# Reading a binding site on a bacterial DUF2132 protein

A tryptophan, with its broad aromatic face, sits in a helix of our target, a bacterial DUF2132 domain-containing protein. Nearby lie a proline-bearing loop and several arginines, and facing them is a 91-residue minibinder. All structures and effects described here come from computer prediction and may not reflect real binding.

Target: MTSQEQPRNPLHGLTLERIVTDLVDYYGWRELGRRVPVRCFNLDPSISSSLKFLRKTPWAREQVEQLYVQTRRADEREQQRRAKRAESSED

Starting binder: SLNLTREEKLAILDAFIKKIDEDIKIAKKQGNKEMIAELKVLKSQVKKEAASTDIDNPEIFEMIVKPVANLLKAIGKALEKHGEELKAAAQ

Folding the sequences together gives this model.
Amino acid sequence: MTSQEQPRNPLHGLTLERIVTDLVDYYGWRELGRRVPVRCFNLDPSISSSLKFLRKTPWAREQVEQLYVQTRRADEREQQRRAKRAESSED
Amino acid sequence: SLNLTREEKLAILDAFIKKIDEDIKIAKKQGNKEMIAELKVLKSQVKKEAASTDIDNPEIFEMIVKPVANLLKAIGKALEKHGEELKAAAQ
Repeated sequence: MTSQEQPRNPLHGLTLERIVTDLVDYYGWRELGRRVPVRCFNLDPSISSSLKFLRKTPWAREQVEQLYVQTRRADEREQQRRAKRAESSED
Repeated sequence: SLNLTREEKLAILDAFIKKIDEDIKIAKKQGNKEMIAELKVLKSQVKKEAASTDIDNPEIFEMIVKPVANLLKAIGKALEKHGEELKAAAQ
């Protein structure tokens, strides 16, 4: 069983670009900027400008990475609930 | 459970604004223009949420408080580290 905080880095093999792109696809810019209230998500947001800022700004990158892990776990739980409801309704 | 009144919730958001203002003063003393800009956007967002009736909902209030508290903690550590770096460079 893999966890996000334990001996393996749960973000291993993921680029910052993939993380930001996935978060933007999931939340949209407005909600992302509410959850991590940095300028690059709130003022003329773009993938390019966000990557530039986050690569040089460890405190902000850490917040983005934490949100990504939380989001992936929440999404996985929701997909599991939907699958179980679909099975139950067929019975 | 004991719930917070709207007045108590606004006091919490005001405390965040005061902390942000303190950090802006620190960032100014450090000449950290980028951090000043980030803190001003965060302040604007807290003020916007404090003016909203959405904070009456406890889930929405928590969704506002948690990101702000997390980011302020990360910013505080970054400001402290930069201050130590400036102090070391002056010796």

At the outset, the binder's second helix lies along the target's P37 and R39, while its third helix meets R35, the loop and the tryptophan, W59. Every substitution is in the binder, and each variant is built on and compared with the running best, initially this starting design.

## E38F/V41K

Does E38F/V41K make the binder bind the target better?

Prediction: no, it binds far worse, and no reliable pose emerges. Binder E38 normally hydrogen-bonds to the backbone of target R39 and rests against R39, F53 and W59. Phenylalanine cannot make that bond, while lysine puts a positive charge where V41 touched the arginine.

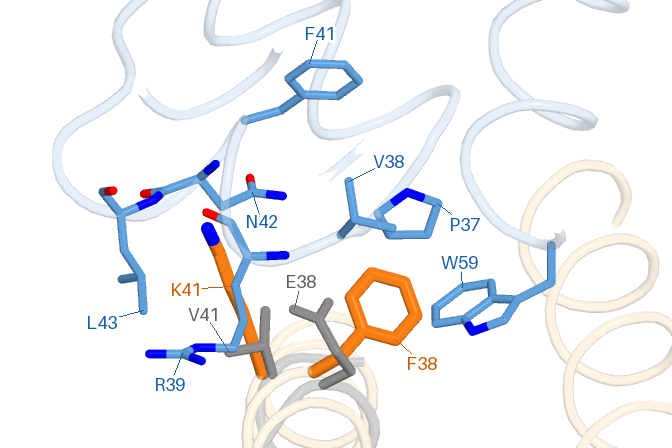
E38F/V41K overlaid on the earlier pose near target P37, R39 and W59, with old side chains gray, new ones orange and target residues blue. Dashes in these pictures mark polar contacts in a single prediction; the text follows the consensus of the predictions, so the two can differ.

## E38A/Q45R/L71F/I75K

Does the E38A/Q45R/L71F/I75K variant enhance binding?

Prediction: no, it greatly reduces binding, leaving the pose uncertain. Alanine removes E38's hydrogen-bonding group, and Q45R adds positive charge near target R34. Binder L71 and I75, both against target W59, become bulkier and charged, respectively. Any of these could contribute.

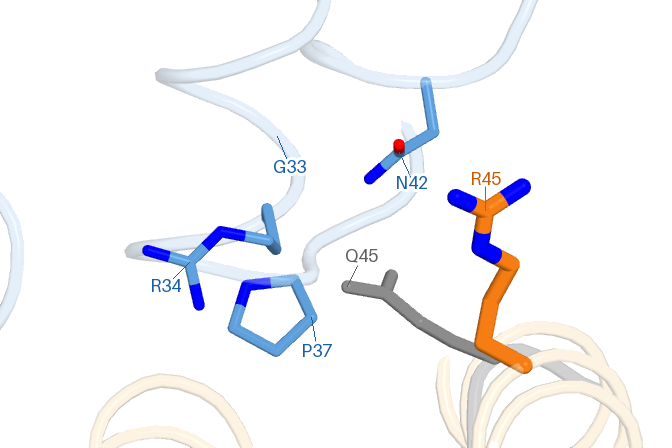
Q45R overlaid on the earlier pose, beside target R34, P37 and N42.

## E38R/V41I/M63D/I64R

Is binding lost with E38R/V41I/M63D/I64R?

Prediction: yes, it declines steeply, with no dependable pose. Binder V41 stays hydrophobic, M63 only grazed the target, and I64 had no steady contact. Suspicion falls on the charge reversal at 38, beside target R39.

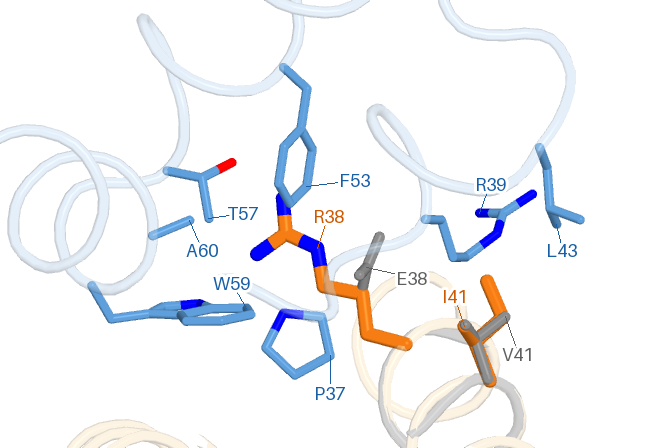
E38R/V41I overlaid on the earlier pose, near target R39, F53 and W59.

## A15G/L71M

With A15G/L71M, would the binder hold the target more firmly?

Prediction: yes, more firmly, and this becomes the running best. Binder M71 keeps leucine's contacts with target P37 and W59, though not V38. Elsewhere, binder Q45 gains a hydrogen bond to the backbone of target R34 and contact with P37, while binder E34 leaves target F53. Flexible methionine may let the helices settle better, but G15, away from the interface, could also matter.

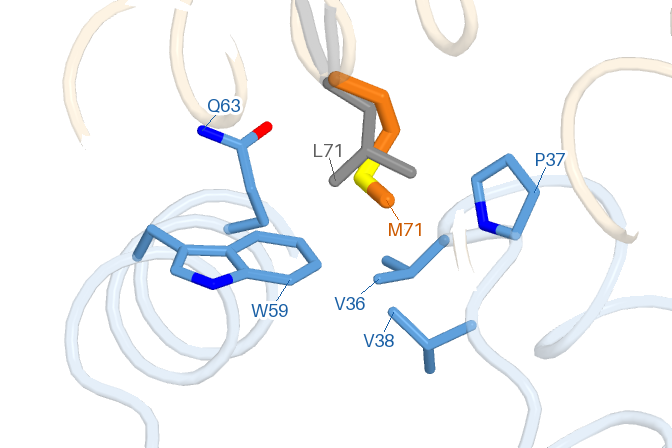
L71M among target P37, V38 and W59.

## E38K/E49A

What's the verdict on E38K/E49A?

Prediction: strongly unfavourable, with no trustworthy pose. Binder E49 only brushed target R34, so the likelier cause is lysine at 38, which cannot accept a backbone hydrogen bond and brings like charge toward target R39.

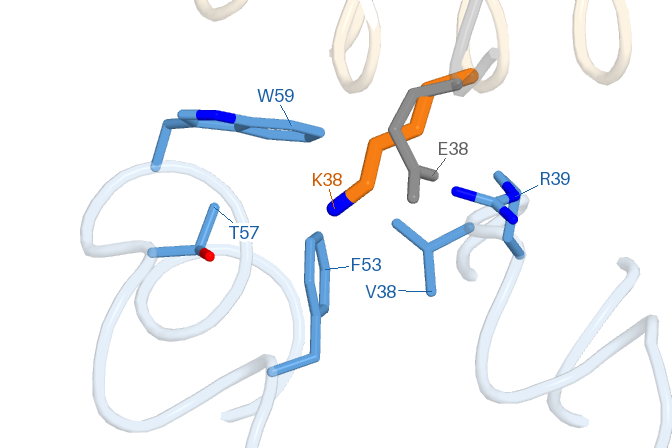
E38K overlaid on the earlier pose, facing target R39, F53 and W59.

## A37L/K40E/V41N/Q45V

Does A37L/K40E/V41N/Q45V make for better binding?

Prediction: yes, binding goes up, and all four substitutions carry forward. Binder N41 still lies against target R39 and adds a hydrogen bond to the backbone of P37. L37 offers R39 a larger hydrophobic surface than alanine did. E40 makes no steady contact, and V45 gives up glutamine's bond to target R34. The new bond may help offset that loss, but the credit belongs to the set.

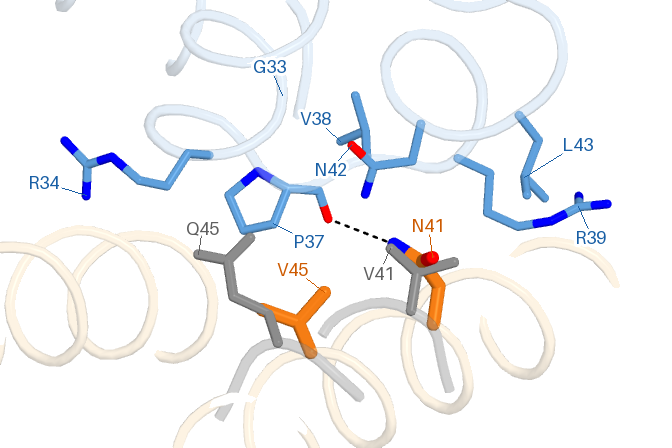
V41N/Q45V beside target R34, P37, R39 and N42.

## E34D/A74L

Does the E34D/A74L variant enhance binding?

Prediction: no, it reduces binding. Binder D34 keeps the salt bridge to target K56 but lacks the contact with F53 that glutamate makes in the running best. L74 touches target W59 and E62, where alanine touched Q63. Binder M63 and P67 lose contacts with target R34 and R35, suggesting that the larger leucine nudges the third helix away.

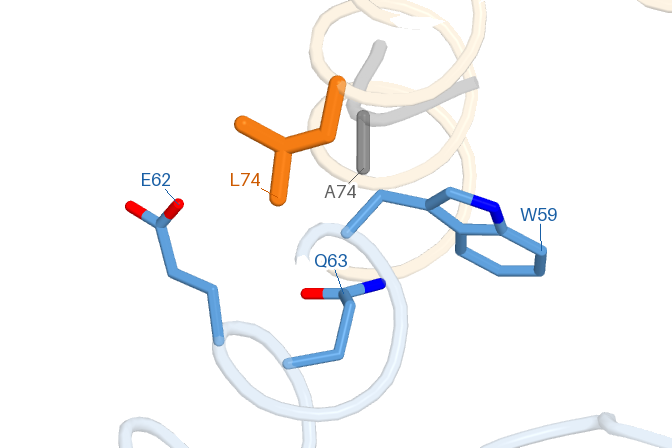
A74L near target W59, E62 and Q63.

## E38Q/P67L/I75V/A78M

Is binding lost with E38Q/P67L/I75V/A78M?

Prediction: yes, it falls sharply, and the pose is unresolved. Glutamine keeps E38's shape without its charge, hinting that charge matters. But the binder also changes P67, against target R35, and both I75 and A78, against W59, so the cause stays open.

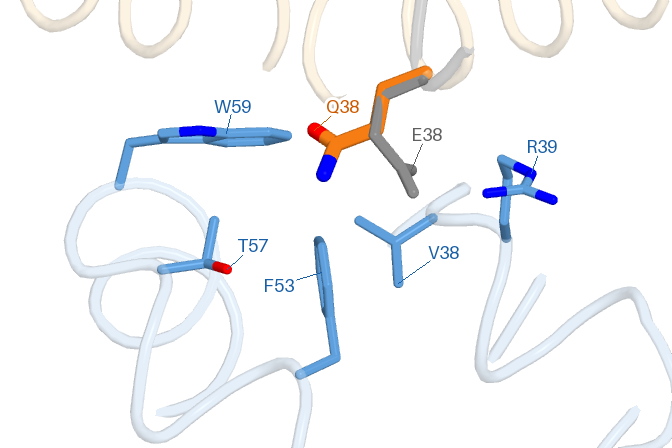
E38Q overlaid on the earlier pose, by target R39, F53 and W59.

## P67S/H82Y

With P67S/H82Y, would the binder grip more firmly?

Prediction: yes, more firmly, making this the running best. Proline simply leaned on target R35; serine keeps that contact and hydrogen-bonds to the backbone of R34 and R35. Binder N41 gains a bond to target N42 and V45 settles on P37, although binder M63 loses its backbone bond to R34. Y82 has no steady target contact, so the serine hydroxyl is the likelier contributor.

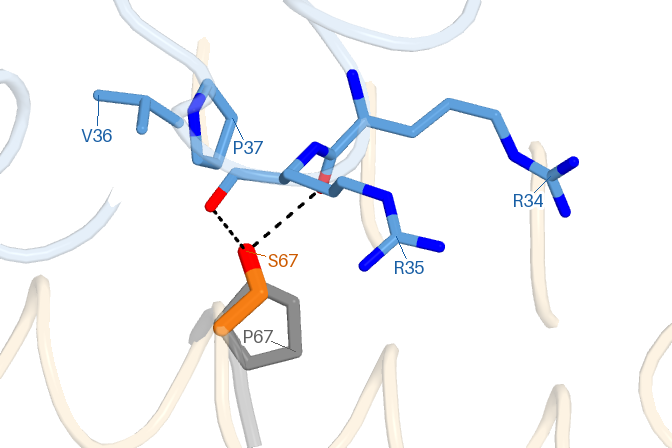
P67S alongside target R34, R35, V36 and P37.

## N41I/I75L

What's the verdict on N41I/I75L?

Prediction: unfavourable, with weaker binding. Binder I41 touches target R39, N42 and L43, but cannot make asparagine's hydrogen bonds to P37 and N42. L75 stays on target W59, while binder M35 leaves it. Binder E34 and E38 gain salt bridges to target R39, with E34 abandoning K56. Those gains apparently do not repay the losses.

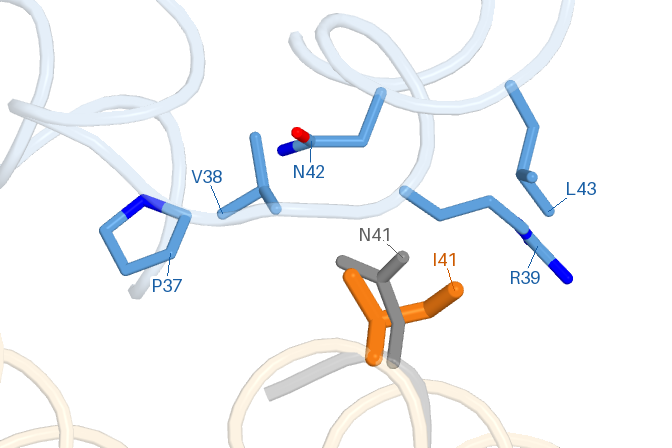
N41I near target P37, R39, N42 and L43.

## E49K/S67Q/N70T/M71F

Does E49K/S67Q/N70T/M71F make the binder bind better?

Prediction: no, it binds much worse. In the running best, binder E49 forms a salt bridge with target R34; lysine puts like charge there instead. Q67 loses serine's backbone bonds, and T70 remains peripheral. F71 keeps methionine's partners and adds target Q63, so the lost polar interactions are the more visible explanation.

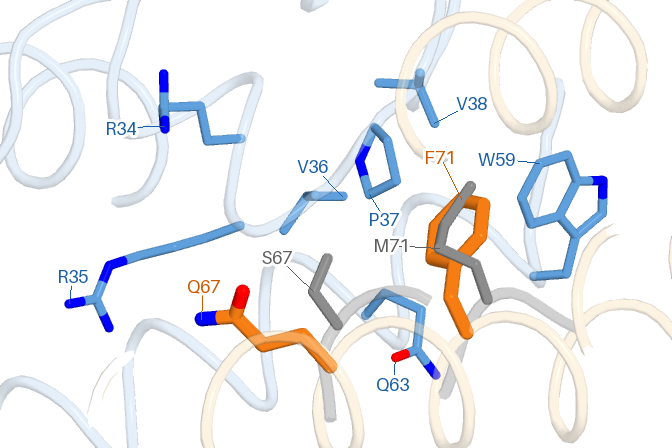
M71F/S67Q near target R34, R35, P37 and W59.

## E38F/A78D

Does the E38F/A78D variant enhance binding?

Prediction: no, it reduces binding severely. The binder adopts a different pose, in which neither new residue steadily touches the target. Both old residues met target W59, and losing E38's backbone bond while placing a charge at 78 plausibly spoils that arrangement.

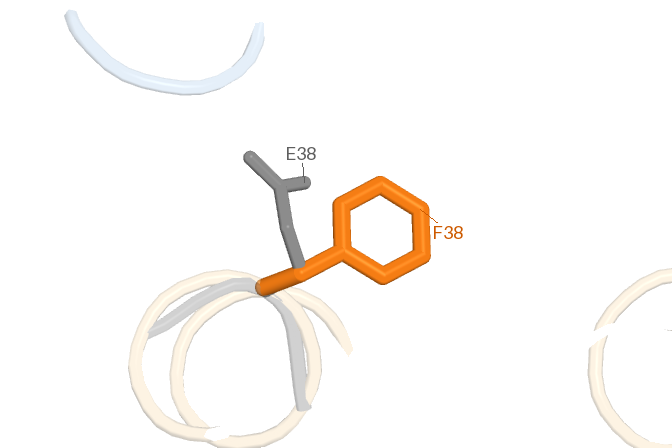
E38F with the earlier binder overlaid on the new pose, where no target residue is near enough to draw.

## L37E/M63E/S67L/A78S

Is binding lost with L37E/M63E/S67L/A78S?

Prediction: yes, it declines heavily, even though binder E37 gains a salt bridge to target R39 and S78 still touches W59. E63 loses methionine's contact with target R35, L67 trades serine's backbone bonds for contact with P37, and binder N41 lets go of target N42. An added charge pair seems a poor exchange for these.

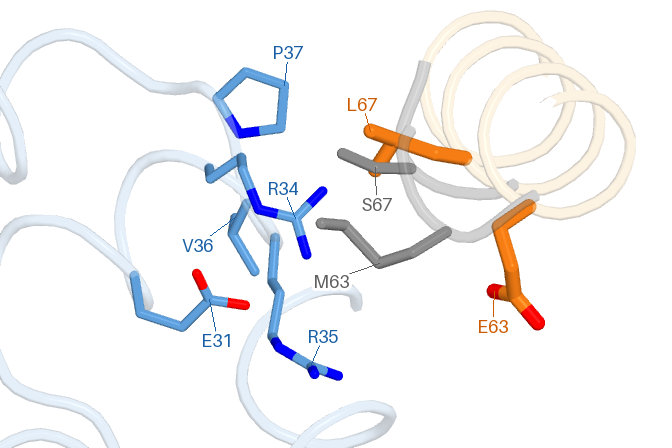
S67L/M63E near target E31, R34, R35 and P37.

## E34Y/M71Y

With E34Y/M71Y, would the binder hold on more firmly?

Prediction: no, far less firmly, with no convincing pose. Tyrosine at 34 cannot form the salt bridge to target K56. At 71, a rigid ring with a hydroxyl may fit poorly among target P37, V38 and W59.

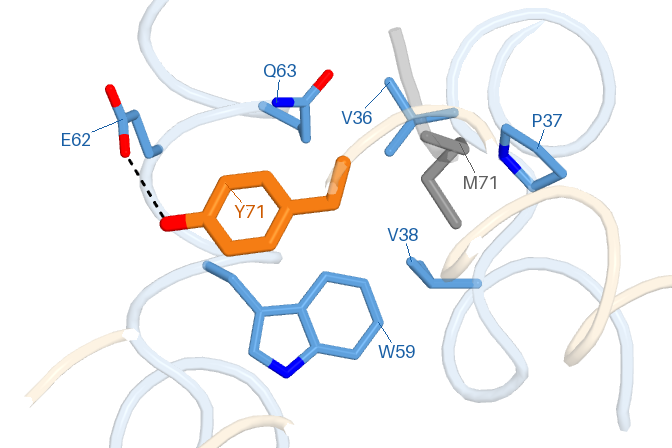
M71Y amid target P37, V38, W59 and Q63.

## L37V/I75M

What's the verdict on L37V/I75M?

Prediction: neutral, with binding about unchanged, so the running best stays. The shorter V37 only skims target R39, and binder M71 loses target V38, while M75 maintains the contact with W59. Positions 37 and 75 seem to tolerate some hydrophobic variation, unless the effects cancel.

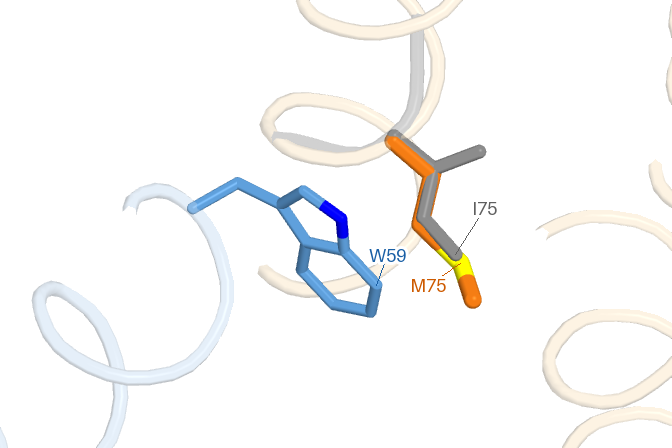
I75M against target W59.

## L37M/E38R/N41R/M63P

Does L37M/E38R/N41R/M63P improve binding?

Prediction: no, binding is far worse, and the pose is indeterminate. Position 37 stays hydrophobic, but arginines replace the hydrogen-bonding E38 and N41 right beside target R39, inviting repulsion. Proline at 63 also removes the side chain that met target R35 and may disturb the helix.

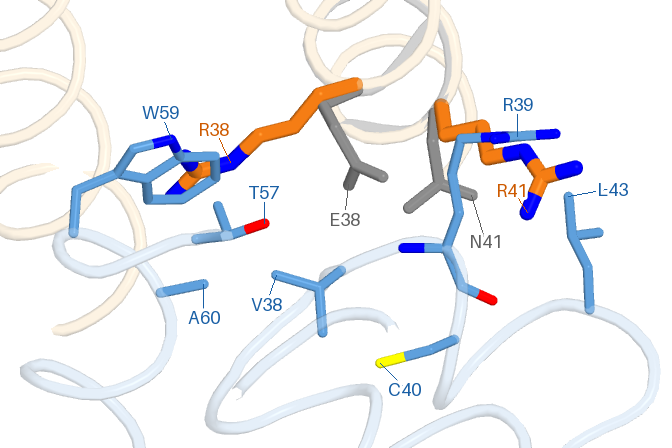
N41R/E38R overlaid on the earlier pose, near target R39, L43 and W59.

## E34L/I60G/N70D/A78R

Does the E34L/I60G/N70D/A78R variant enhance binding?

Prediction: no, it reduces binding drastically, with no credible pose. Leucine removes the salt bridge to target K56, and arginine may crowd target W59 where a small alanine sat. Binder I60 and N70 were marginal contacts, though glycine could loosen the helix.

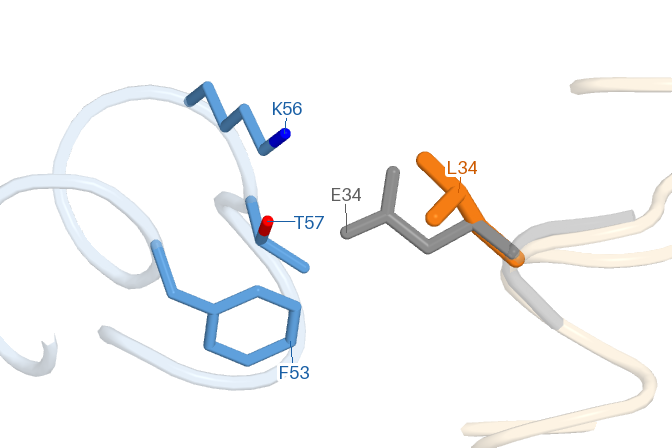
E34L overlaid on the earlier pose, near target F53, K56 and T57.

## What this target wants

The best design is the P67S/H82Y variant, which also carries A15G/L71M and A37L/K40E/V41N/Q45V. It is predicted to bind far better than the start, with a confidently modelled interface.

Final binder: SLNLTREEKLAILDGFIKKIDEDIKIAKKQGNKEMILELENLKSVVKKEAASTDIDNPEIFEMIVKSVANMLKAIGKALEKYGEELKAAAQ

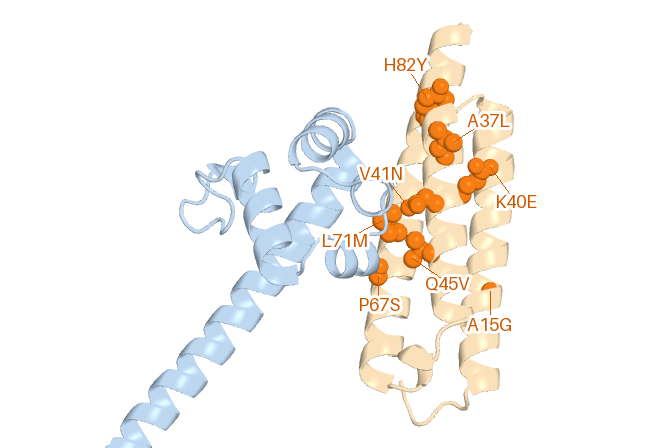
The final complex, with the target pale blue, the binder pale orange and side chains that differ from the start as orange spheres.

The predictions favor keeping binder E38, which bonds to the backbone of target R39 and touches F53 and W59. Every variant replacing it fares far worse, although none changes it alone. They also favor compact hydrogen-bonding side chains, binder N41 and S67, which reach the target's backbone at P37 and at R34 and R35, respectively.

Around target W59, they favor nonpolar side chains: binder M35, flexible M71, isoleucine or methionine at 75, and small alanines at 74 and 78. Binder L42 and V45 cover target P37, L37 lies on R39, and M63 lies on R35. Acidic residues complete the interface, with binder E34 pairing with target K56, and binder E49 and D54 with target R34.

Since the substitutions come in groups, the cautions are inferences. The predictions weigh against positive charge facing the target's arginines, aromatic rings at 71, bulk or charge at 78, and larger side chains that give up the hydrogen bonds at 41 and 67.